# Fitting a nanobody to a mixed polar and aromatic site on an RlpA family protein

The site on this septal ring lytic transglycosylase RlpA family protein, from unclassified Caudoviricetes, posed a problem of mixed chemistry. Its strands and loops carried flexible, positively charged side chains among threonines and aromatic rings. A binder covering such a surface must fit the nonpolar parts while compensating the polar groups for the water they lose.

The binder was a nanobody of 120 residues. A script chose the mutations and applied each set to the best design so far, called the reference. All complexes were modeled, and all binding outcomes were predicted from those models rather than measured.

Target sequence: MKKLLTAVMLNIGVLFIAQQTFTATFYSDYYEGRKAANGSIFRQSGLTAASNVYKLGTKVKVTNATTGKSVTVKITDRLAKRFSHKIDLSKTAFRQIASLEKGYQKVIVEVVES

Starting nanobody: QVQLQESGGGLVQAGGSLRLSCAASGSTSNILLTDWDRQAPGKQRELVATIGRDGEIIYADSVKGRFTISRDNAKNTVYLQMNSLKPEDTAVYYCNALVRDSGGGFDEYWGQGTQVTVSS

This is the structural model for those sequences.
Amino acid sequence: MKKLLTAVMLNIGVLFIAQQTFTATFYSDYYEGRKAANGSIFRQSGLTAASNVYKLGTKVKVTNATTGKSVTVKITDRLAKRFSHKIDLSKTAFRQIASLEKGYQKVIVEVVES
Amino acid sequence: QVQLQESGGGLVQAGGSLRLSCAASGSTSNILLTDWDRQAPGKQRELVATIGRDGEIIYADSVKGRFTISRDNAKNTVYLQMNSLKPEDTAVYYCNALVRDSGGGFDEYWGQGTQVTVSS
């Protein structure tokens, strides 16, 4: 049932989140050691992300929409209010799914567990 | 620093075609990708198509085979050719651009949107 992603309305609200496509980018090194929105210290070596869509503390699976490579990260931070479908990953998380030289990647984001 | 202007929307019968244009001005050399998104009344905005600076193209499953994204670099314009239109394609269509800024970060710029209405 691996193609059930769209049909598994197992029962309802969670399916709508699984259908969103985001643009993934990564944090500038400027942010290393600075406090994130949840009070933690940001490290490029962690598996974390910023999002304006998901509650702080939520774990999400971020899947490269072209290759299917994925990484699971914790939402620890927010983006500027103007960003609606962007997710900023740590560099360690981003390079699990795409090249840093490319600078961006279209991804599918799914809540895993919070 | 980047301005986007959509055009080409309108009313069309099901099965018809429209071509949307997204003309970019300003610091266009910094654009990394351009998306077409759409939002129908009462629904969340969704990605329709992406074209990256490197030529990567991605389509939403709902439009594959019917829509084609393309770019004319000389005109700084991205196009969305929409064929075999269906009533469920009715939405406001937005272009947006992801831009690398001078500080090593990223910005996103949006056009004002253009209405596409497909009558049955």

Numbering runs sequentially along each chain and follows no antibody scheme. In the starting model, the nanobody's Asp35 formed a salt bridge with target Lys106, its Asp54 and Glu56 with target Lys102, and its Asp107 with target Arg82. Binder Leu32, Leu33 and Leu98 gathered around target Tyr104.

## Step 1: Gly103→Val

Predicted binding was essentially preserved under Gly103→Val, and the starting design remained the reference. This position in CDR3, the binder's third recognition loop, only grazed target Ser28 as either glycine or valine. The added nonpolar side chain apparently found little to bury itself against.

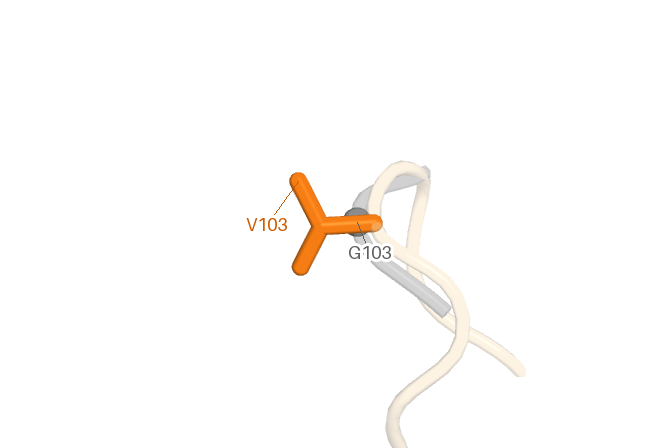
Gly103→Val is shown with the old side chain gray and the new one orange; target residues, blue in these close-ups, were too distant to draw here. In every panel, a dashed line is a polar contact in that particular model; some don't hold up in repeat predictions, and the text doesn't count them.

## Step 2: Thr50→Ser and Ile58→Phe

Thr50→Ser and Ile58→Phe left the binder's modeled hold tighter, and both CDR2 mutations entered the reference. Binder Thr50 had rested against target Lys106, whereas the smaller serine hydrogen-bonded to it. Binder Ile58 had also leaned on that lysine, while the new phenylalanine lay against target Thr21.

A hydroxyl can accept a hydrogen bond from lysine, and a flat ring can cover a threonine methyl group. Either could have helped, but the two were not tested separately.

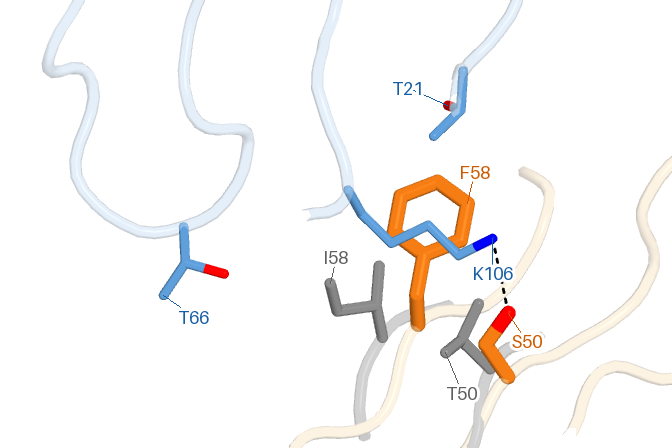
Ile58→Phe and Thr50→Ser are shown with target Thr21, Thr66 and Lys106.

## Step 3: Arg100→Asn

The computed effect of Arg100→Asn on binding was neutral, so the reference stood. In CDR3, the arginine had brushed target Phe26, Leu100, Glu101 and Gly103. The shorter, uncharged asparagine had no lasting partner, and binder Leu32 also lost its packing with target Tyr104. These contacts seemed to contribute little.

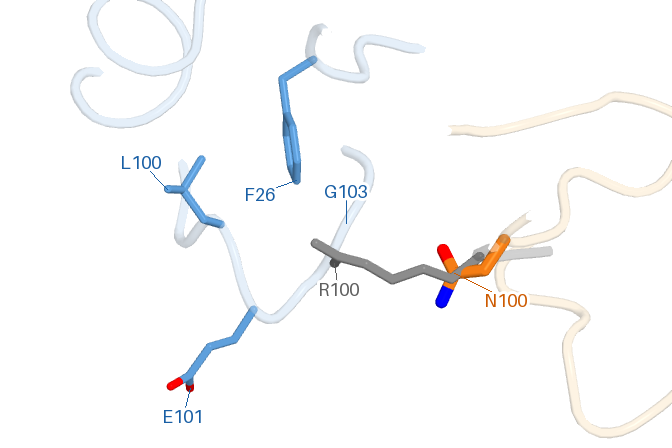
Arg100→Asn is shown with target Phe26, Leu100, Glu101 and Gly103.

## Step 4: Glu56→Asp

In silico, the Glu56→Asp variant's affinity improved over the reference, which it replaced. The CDR2 glutamate had made a salt bridge with target Lys102 and a hydrogen bond to target Thr66. Aspartate kept only the salt bridge. Packing was also lost between binder Leu32 and target Tyr104, and between binder Leu33 and target Lys106.

The gain belonged to this single mutation, although the contacts did not explain it. One possibility is that aspartate, shorter by a methylene group, gave up less freedom when it paired with the lysine.

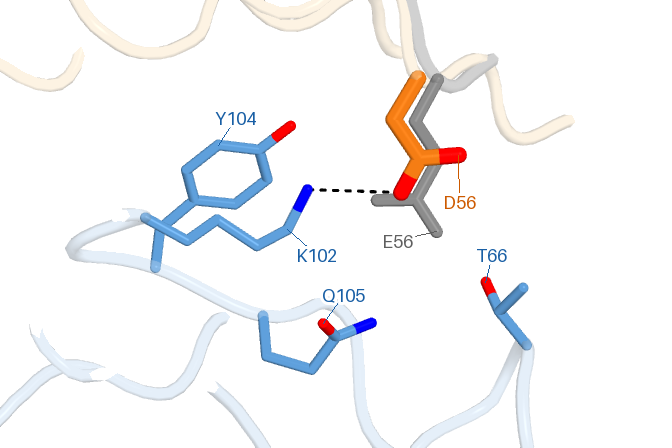
Glu56→Asp is shown with target Thr66, Lys102, Tyr104 and Gln105.

## Step 5: Gly52→Asp and Phe106→Leu

For Gly52→Asp with Phe106→Leu, the prediction was greatly reduced binding, and neither was kept. In CDR2, Gly52 had scarcely met target Tyr104. Aspartate pressed against it, hydrogen-bonded to it and formed a salt bridge with target Lys102, while binder Leu32 also gained contact with the tyrosine. However, binder Asp54 lost its own bonds to those same partners, so the new acid seemed to displace an existing one.

In CDR3, Phe106 had covered target Thr25, Phe26 and Gly103, of which leucine reached only Thr25. Binder Phe58 also came away from target Lys106. New bonds have to be weighed against those that disappear.

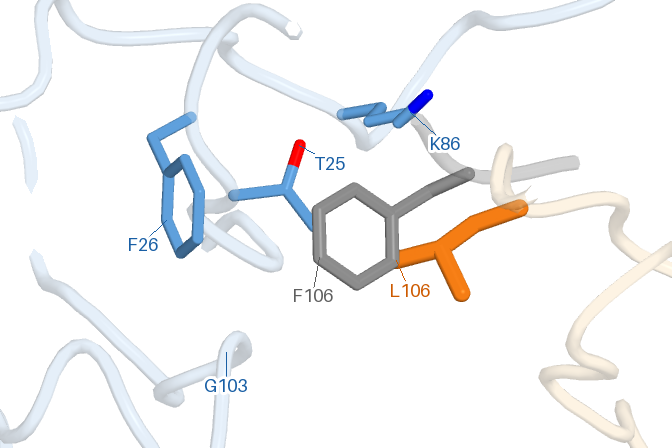
Phe106→Leu is shown with target Thr25, Phe26, Lys86 and Gly103.

## Step 6: Gly103→Asp

Modeled binding was about the same under Gly103→Asp, and the reference did not change. The binder's faint contact with target Ser28 became a backbone hydrogen bond. Such a bond at the rim of an interface competes with water, which may explain why it brought no clear benefit.

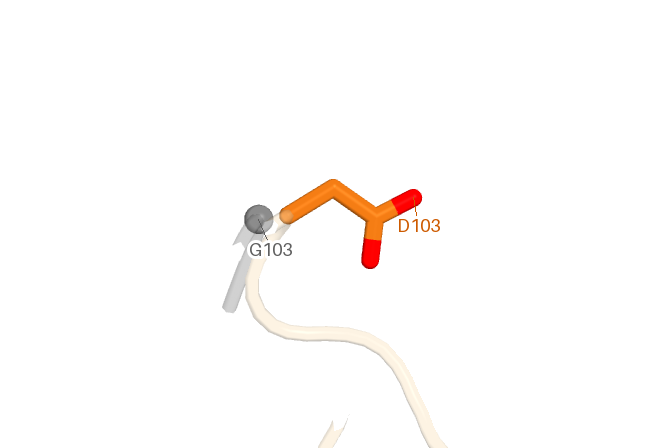
Gly103→Asp is shown with no target residue near enough to draw.

## Step 7: Leu33→His and Ser50→Gly

Leu33→His and Ser50→Gly left the predicted hold much looser, and the pair was discarded. In CDR1, histidine still lay against target Tyr104, as leucine had. Binder Ser50, by now only lightly touching target Lys106, lost even that as glycine, and binder Phe58 parted from target Ala65.

These changes looked modest for so large a decline. A more polar neighbor for the tyrosine, or a gap left by the serine, might have contributed.

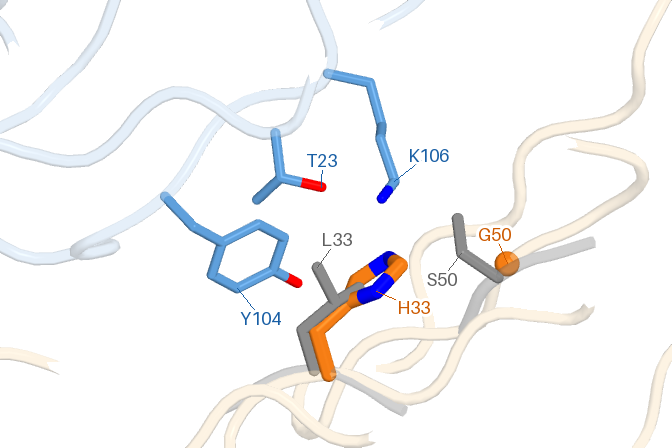
Leu33→His and Ser50→Gly are shown with target Thr23, Tyr104 and Lys106.

## Step 8: Leu32→Pro, Gly52→Arg, Arg100→Val and Gly103→Ser

The predicted effect of Leu32→Pro, Gly52→Arg, Arg100→Val and Gly103→Ser was strongly negative, and the reference was retained. The original residues had made only glancing contacts, with binder Leu32 and Gly52 both near target Tyr104. The variant could not be placed reliably, so its contacts were unknown. Proline may have distorted CDR1, or arginine may have brought unwelcome bulk and positive charge near target Lys102.

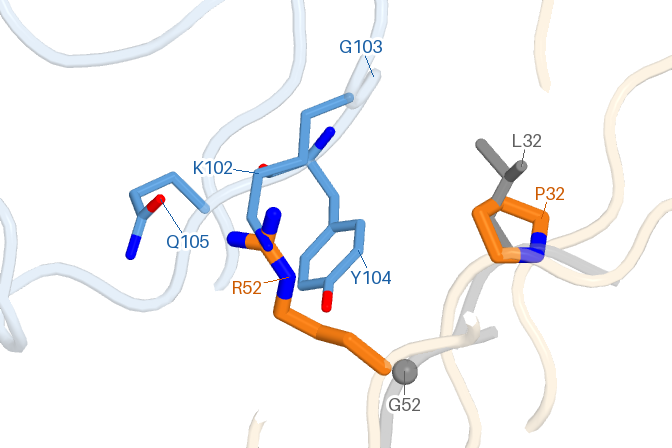
Gly52→Arg and Leu32→Pro are shown with the variant laid onto the earlier design's pose, beside target Lys102, Gly103, Tyr104 and Gln105.

## Step 9: Gly52→Arg and Gly104→Leu

With Gly52→Arg and Gly104→Leu, computed affinity fell far below that of the reference, which stayed. The binder's glycines had skimmed target Tyr104 and Ser28, respectively, and the variant yielded no trustworthy arrangement. The recurrence of binder Arg52 made it a suspect, but replacing a flexible glycine in CDR3 could also have been costly.

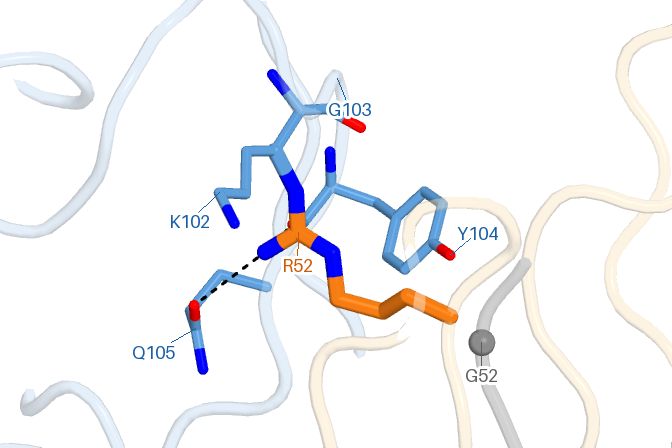
Gly52→Arg is shown with target Lys102, Gly103, Tyr104 and Gln105.

## Step 10: Leu32→Phe, Leu33→Tyr, Arg100→Leu and Phe106→Gly

Leu32→Phe, Leu33→Tyr, Arg100→Leu and Phe106→Gly were together predicted to reduce binding sharply and were dropped. Binder Leu33 had sat against target Tyr104, and binder Phe106 against target Thr25, Phe26 and Gly103, while the other mutated positions had been marginal. The new binding geometry was uncertain. Plausibly, the larger rings crowded CDR1 while glycine stripped CDR3 of a packing surface.

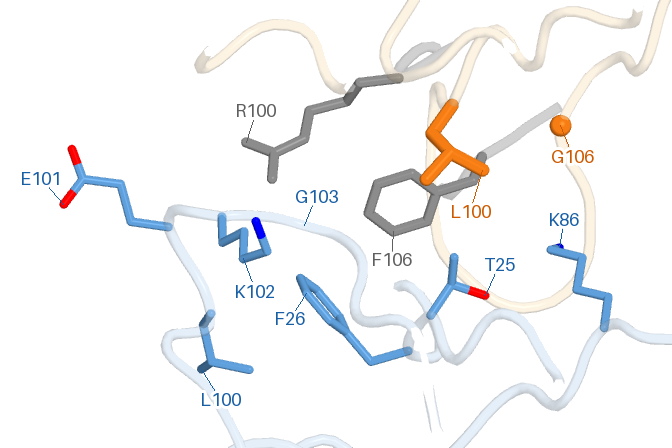
Phe106→Gly and Arg100→Leu are shown with target residues including Thr25, Phe26, Leu100 and Gly103.

## Step 11: Ser50→Gln and Gly52→Ala

Predicted binding was severely impaired under Ser50→Gln and Gly52→Ala, so neither was carried forward. Binder Ser50 and Gly52 had just reached target Lys106 and Tyr104, respectively, and their replacements gave no dependable model of the complex. Both mutations added volume, suggesting that this part of CDR2 had little spare room. A residue with little contact may still matter by being small.

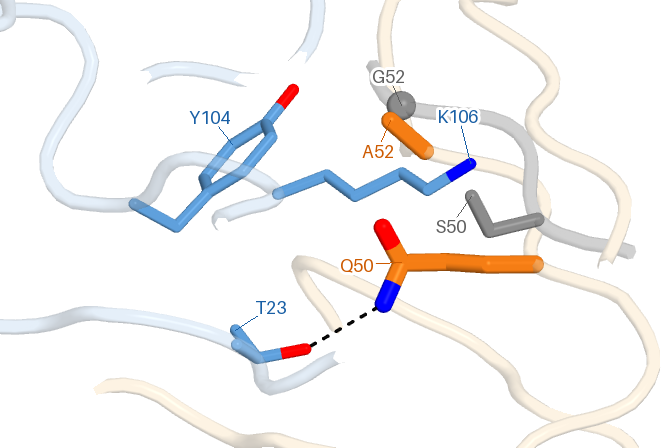
Ser50→Gln and Gly52→Ala are shown with target Thr23, Tyr104 and Lys106.

## Step 12: Thr34→Ile, Asp101→Leu, Gly103→Asp and Phe106→Trp

Thr34→Ile, Asp101→Leu, Gly103→Asp and Phe106→Trp tightened the modeled hold, and all four entered the reference. Binder positions 34 and 101 had no persistent target contact before or after, and position 103 still only grazed target Ser28.

Binder Trp106 kept the phenylalanine's contact with target Thr25 but exchanged target Phe26 and Gly103 for Phe83, Lys86 and Asp88. It also hydrogen-bonded to target Thr25 and Asp88. Elsewhere, binder Glu108 gained a salt bridge with target Lys86, and binder Asp54 settled against target Lys102.

Tryptophan offers a broad ring with an NH donor, chemistry suited to this partly polar patch. It was the likeliest contributor, especially as Gly103→Asp alone had been neutral, but indirect effects of the other mutations could not be excluded.

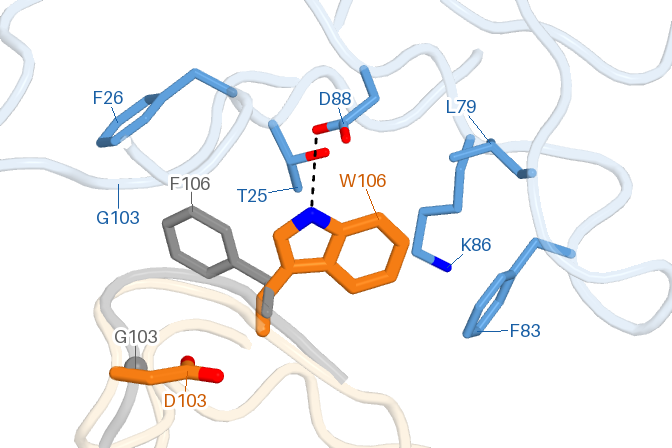
Phe106→Trp and Gly103→Asp are shown with target residues including Thr25, Phe83, Lys86 and Asp88.

## Step 13: Leu33→Met, Ser50→Glu, Asp103→Tyr and Asp107→Ser

The computed effect of Leu33→Met, Ser50→Glu, Asp103→Tyr and Asp107→Ser was markedly negative, leaving the reference in place. The nanobody shifted on the target. Its Glu50 engaged target His85 and Lys86, its Met33 touched target Thr23 as well as Tyr104, and its Tyr103 made only fleeting contacts.

Binder Ser107 lost the salt bridge to target Arg82, which paired with binder Asp37 instead. Binder Asp35 lost target Lys106, and framework Leu47 moved from target Thr21 and Lys106 to His85. The new pairings apparently failed to make up for the old arrangement.

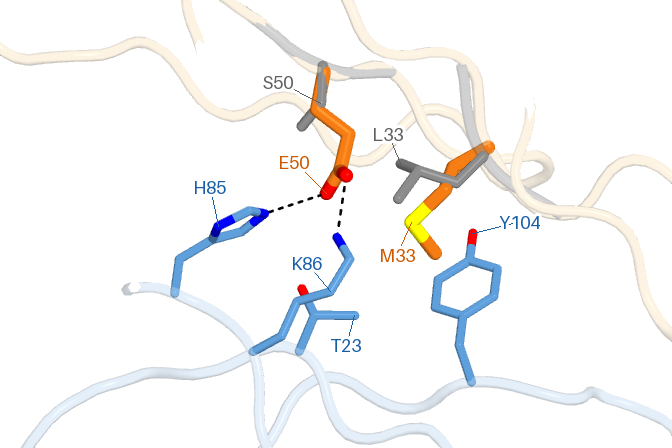
Leu33→Met and Ser50→Glu are shown with the old binder laid onto the new pose, beside target Thr23, His85, Lys86 and Tyr104.

## Step 14: Leu33→Phe and Phe58→Tyr

In silico, affinity declined steeply with Leu33→Phe and Phe58→Tyr, and both were set aside. Binder Phe33 reached beyond target Tyr104 to Thr23 and Lys106, and binder Leu32 and Ser50 gained packing too. Yet binder Tyr58 kept only target Ala65, losing Thr21 and Lys106. Binder Asp54 lost its hydrogen bond to target Tyr104 and its packing with Lys102, and binder Leu98 left target Thr25. The larger residue at 33 or the added hydroxyl at 58 may have disturbed the surrounding fit.

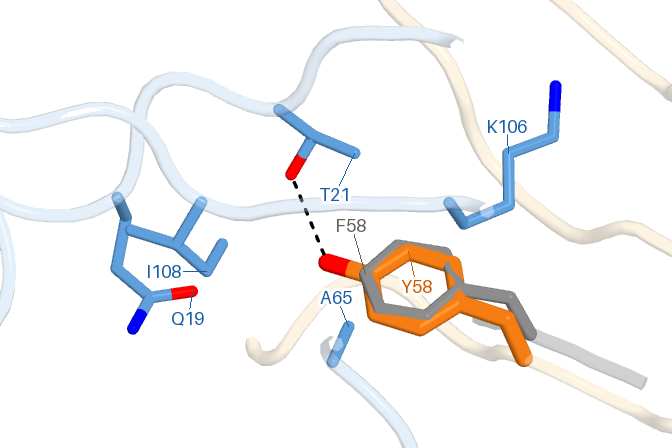
Phe58→Tyr is shown with target Gln19, Thr21, Ala65, Lys106 and Ile108.

## Step 15: Leu98→Phe and Gly104→Thr

For Leu98→Phe with Gly104→Thr, the prediction was much weaker binding, and the reference was kept. Binder Leu98 had spanned target Thr25 and Tyr104, whereas phenylalanine met Thr23 instead. Binder position 104 traded a light touch on target Ser28 for one on Tyr31.

Although binder Asp103 gained a backbone hydrogen bond to target Ser28, binder Trp106 lost its bond and packing with target Asp88, and binder Asp54 lost packing with target Lys102. Added bulk in CDR3 may have unseated the tryptophan.

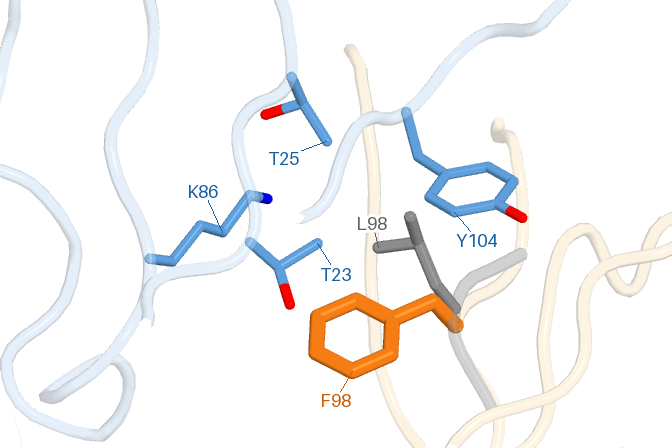
Leu98→Phe is shown with target Thr23, Thr25, Lys86 and Tyr104.

## Step 16: Phe58→Glu and Trp106→Phe

Modeled binding was greatly impaired under Phe58→Glu and Trp106→Phe, and neither was adopted. Binder Glu58 stayed against target Lys106 without forming a salt bridge, and it gave up target Thr21 and Ala65. Binder Phe106 returned to target Thr25, Phe26 and Gly103, lacking the tryptophan's hydrogen bonds. Binder Leu47 and Asp54 also lost packing. The result was consistent with both original rings being useful, though it could not separate them.

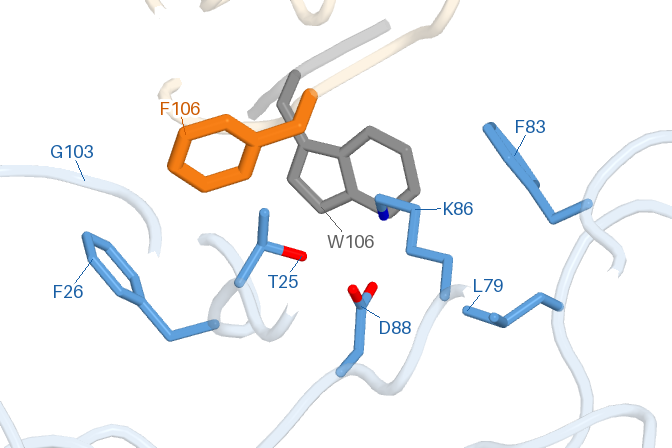
Trp106→Phe is shown with target residues including Thr25, Phe26, Asp88 and Gly103.

## The resulting design and what the target favored

The best design was the reference established in step 12, which was predicted to bind far better than the start and had a confidently modeled interface. It carried Thr34→Ile, Thr50→Ser, Glu56→Asp, Ile58→Phe, Asp101→Leu, Gly103→Asp and Phe106→Trp.

Final nanobody: QVQLQESGGGLVQAGGSLRLSCAASGSTSNILLIDWDRQAPGKQRELVASIGRDGDIFYADSVKGRFTISRDNAKNTVYLQMNSLKPEDTAVYYCNALVRLSDGGWDEYWGQGTQVTVSS

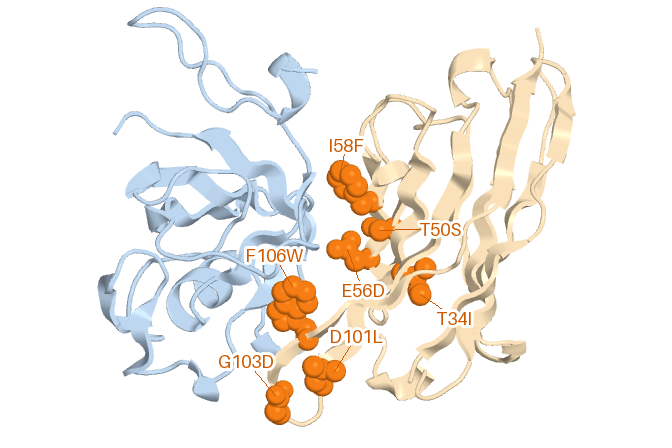
The whole final complex is shown with the target pale blue, the binder pale orange and the side chains that differ from the start as orange spheres.

The predictions favored binder acids placed to meet the target's positive charges: Asp35 for Lys106, Asp54 and Asp56 for Lys102, Asp107 for Arg82, and Glu108 for Lys86. Placement seemed to matter as much as charge, since the shorter acid did better at 56, while variants adding acids at 50, 52 or 58 fared poorly.

For packing, they favored binder leucines at 33 and 98 beside target Tyr104, and binder Leu47 and Phe58 over target Thr21 and Lys106. At binder position 106, they favored tryptophan, a large ring able to hydrogen-bond near target Thr25 and Asp88. Binder positions 100 and 103 tolerated the single mutations tried.

The models argued against replacing the binder's Gly52 or Gly104, enlarging or removing its Ser50 side chain, and putting rings at 33 or 98. Those cautions all came from combined mutations, so each remained an inference. Overall, the predictions favored side chains that extended the interface while leaving its established salt bridges in place.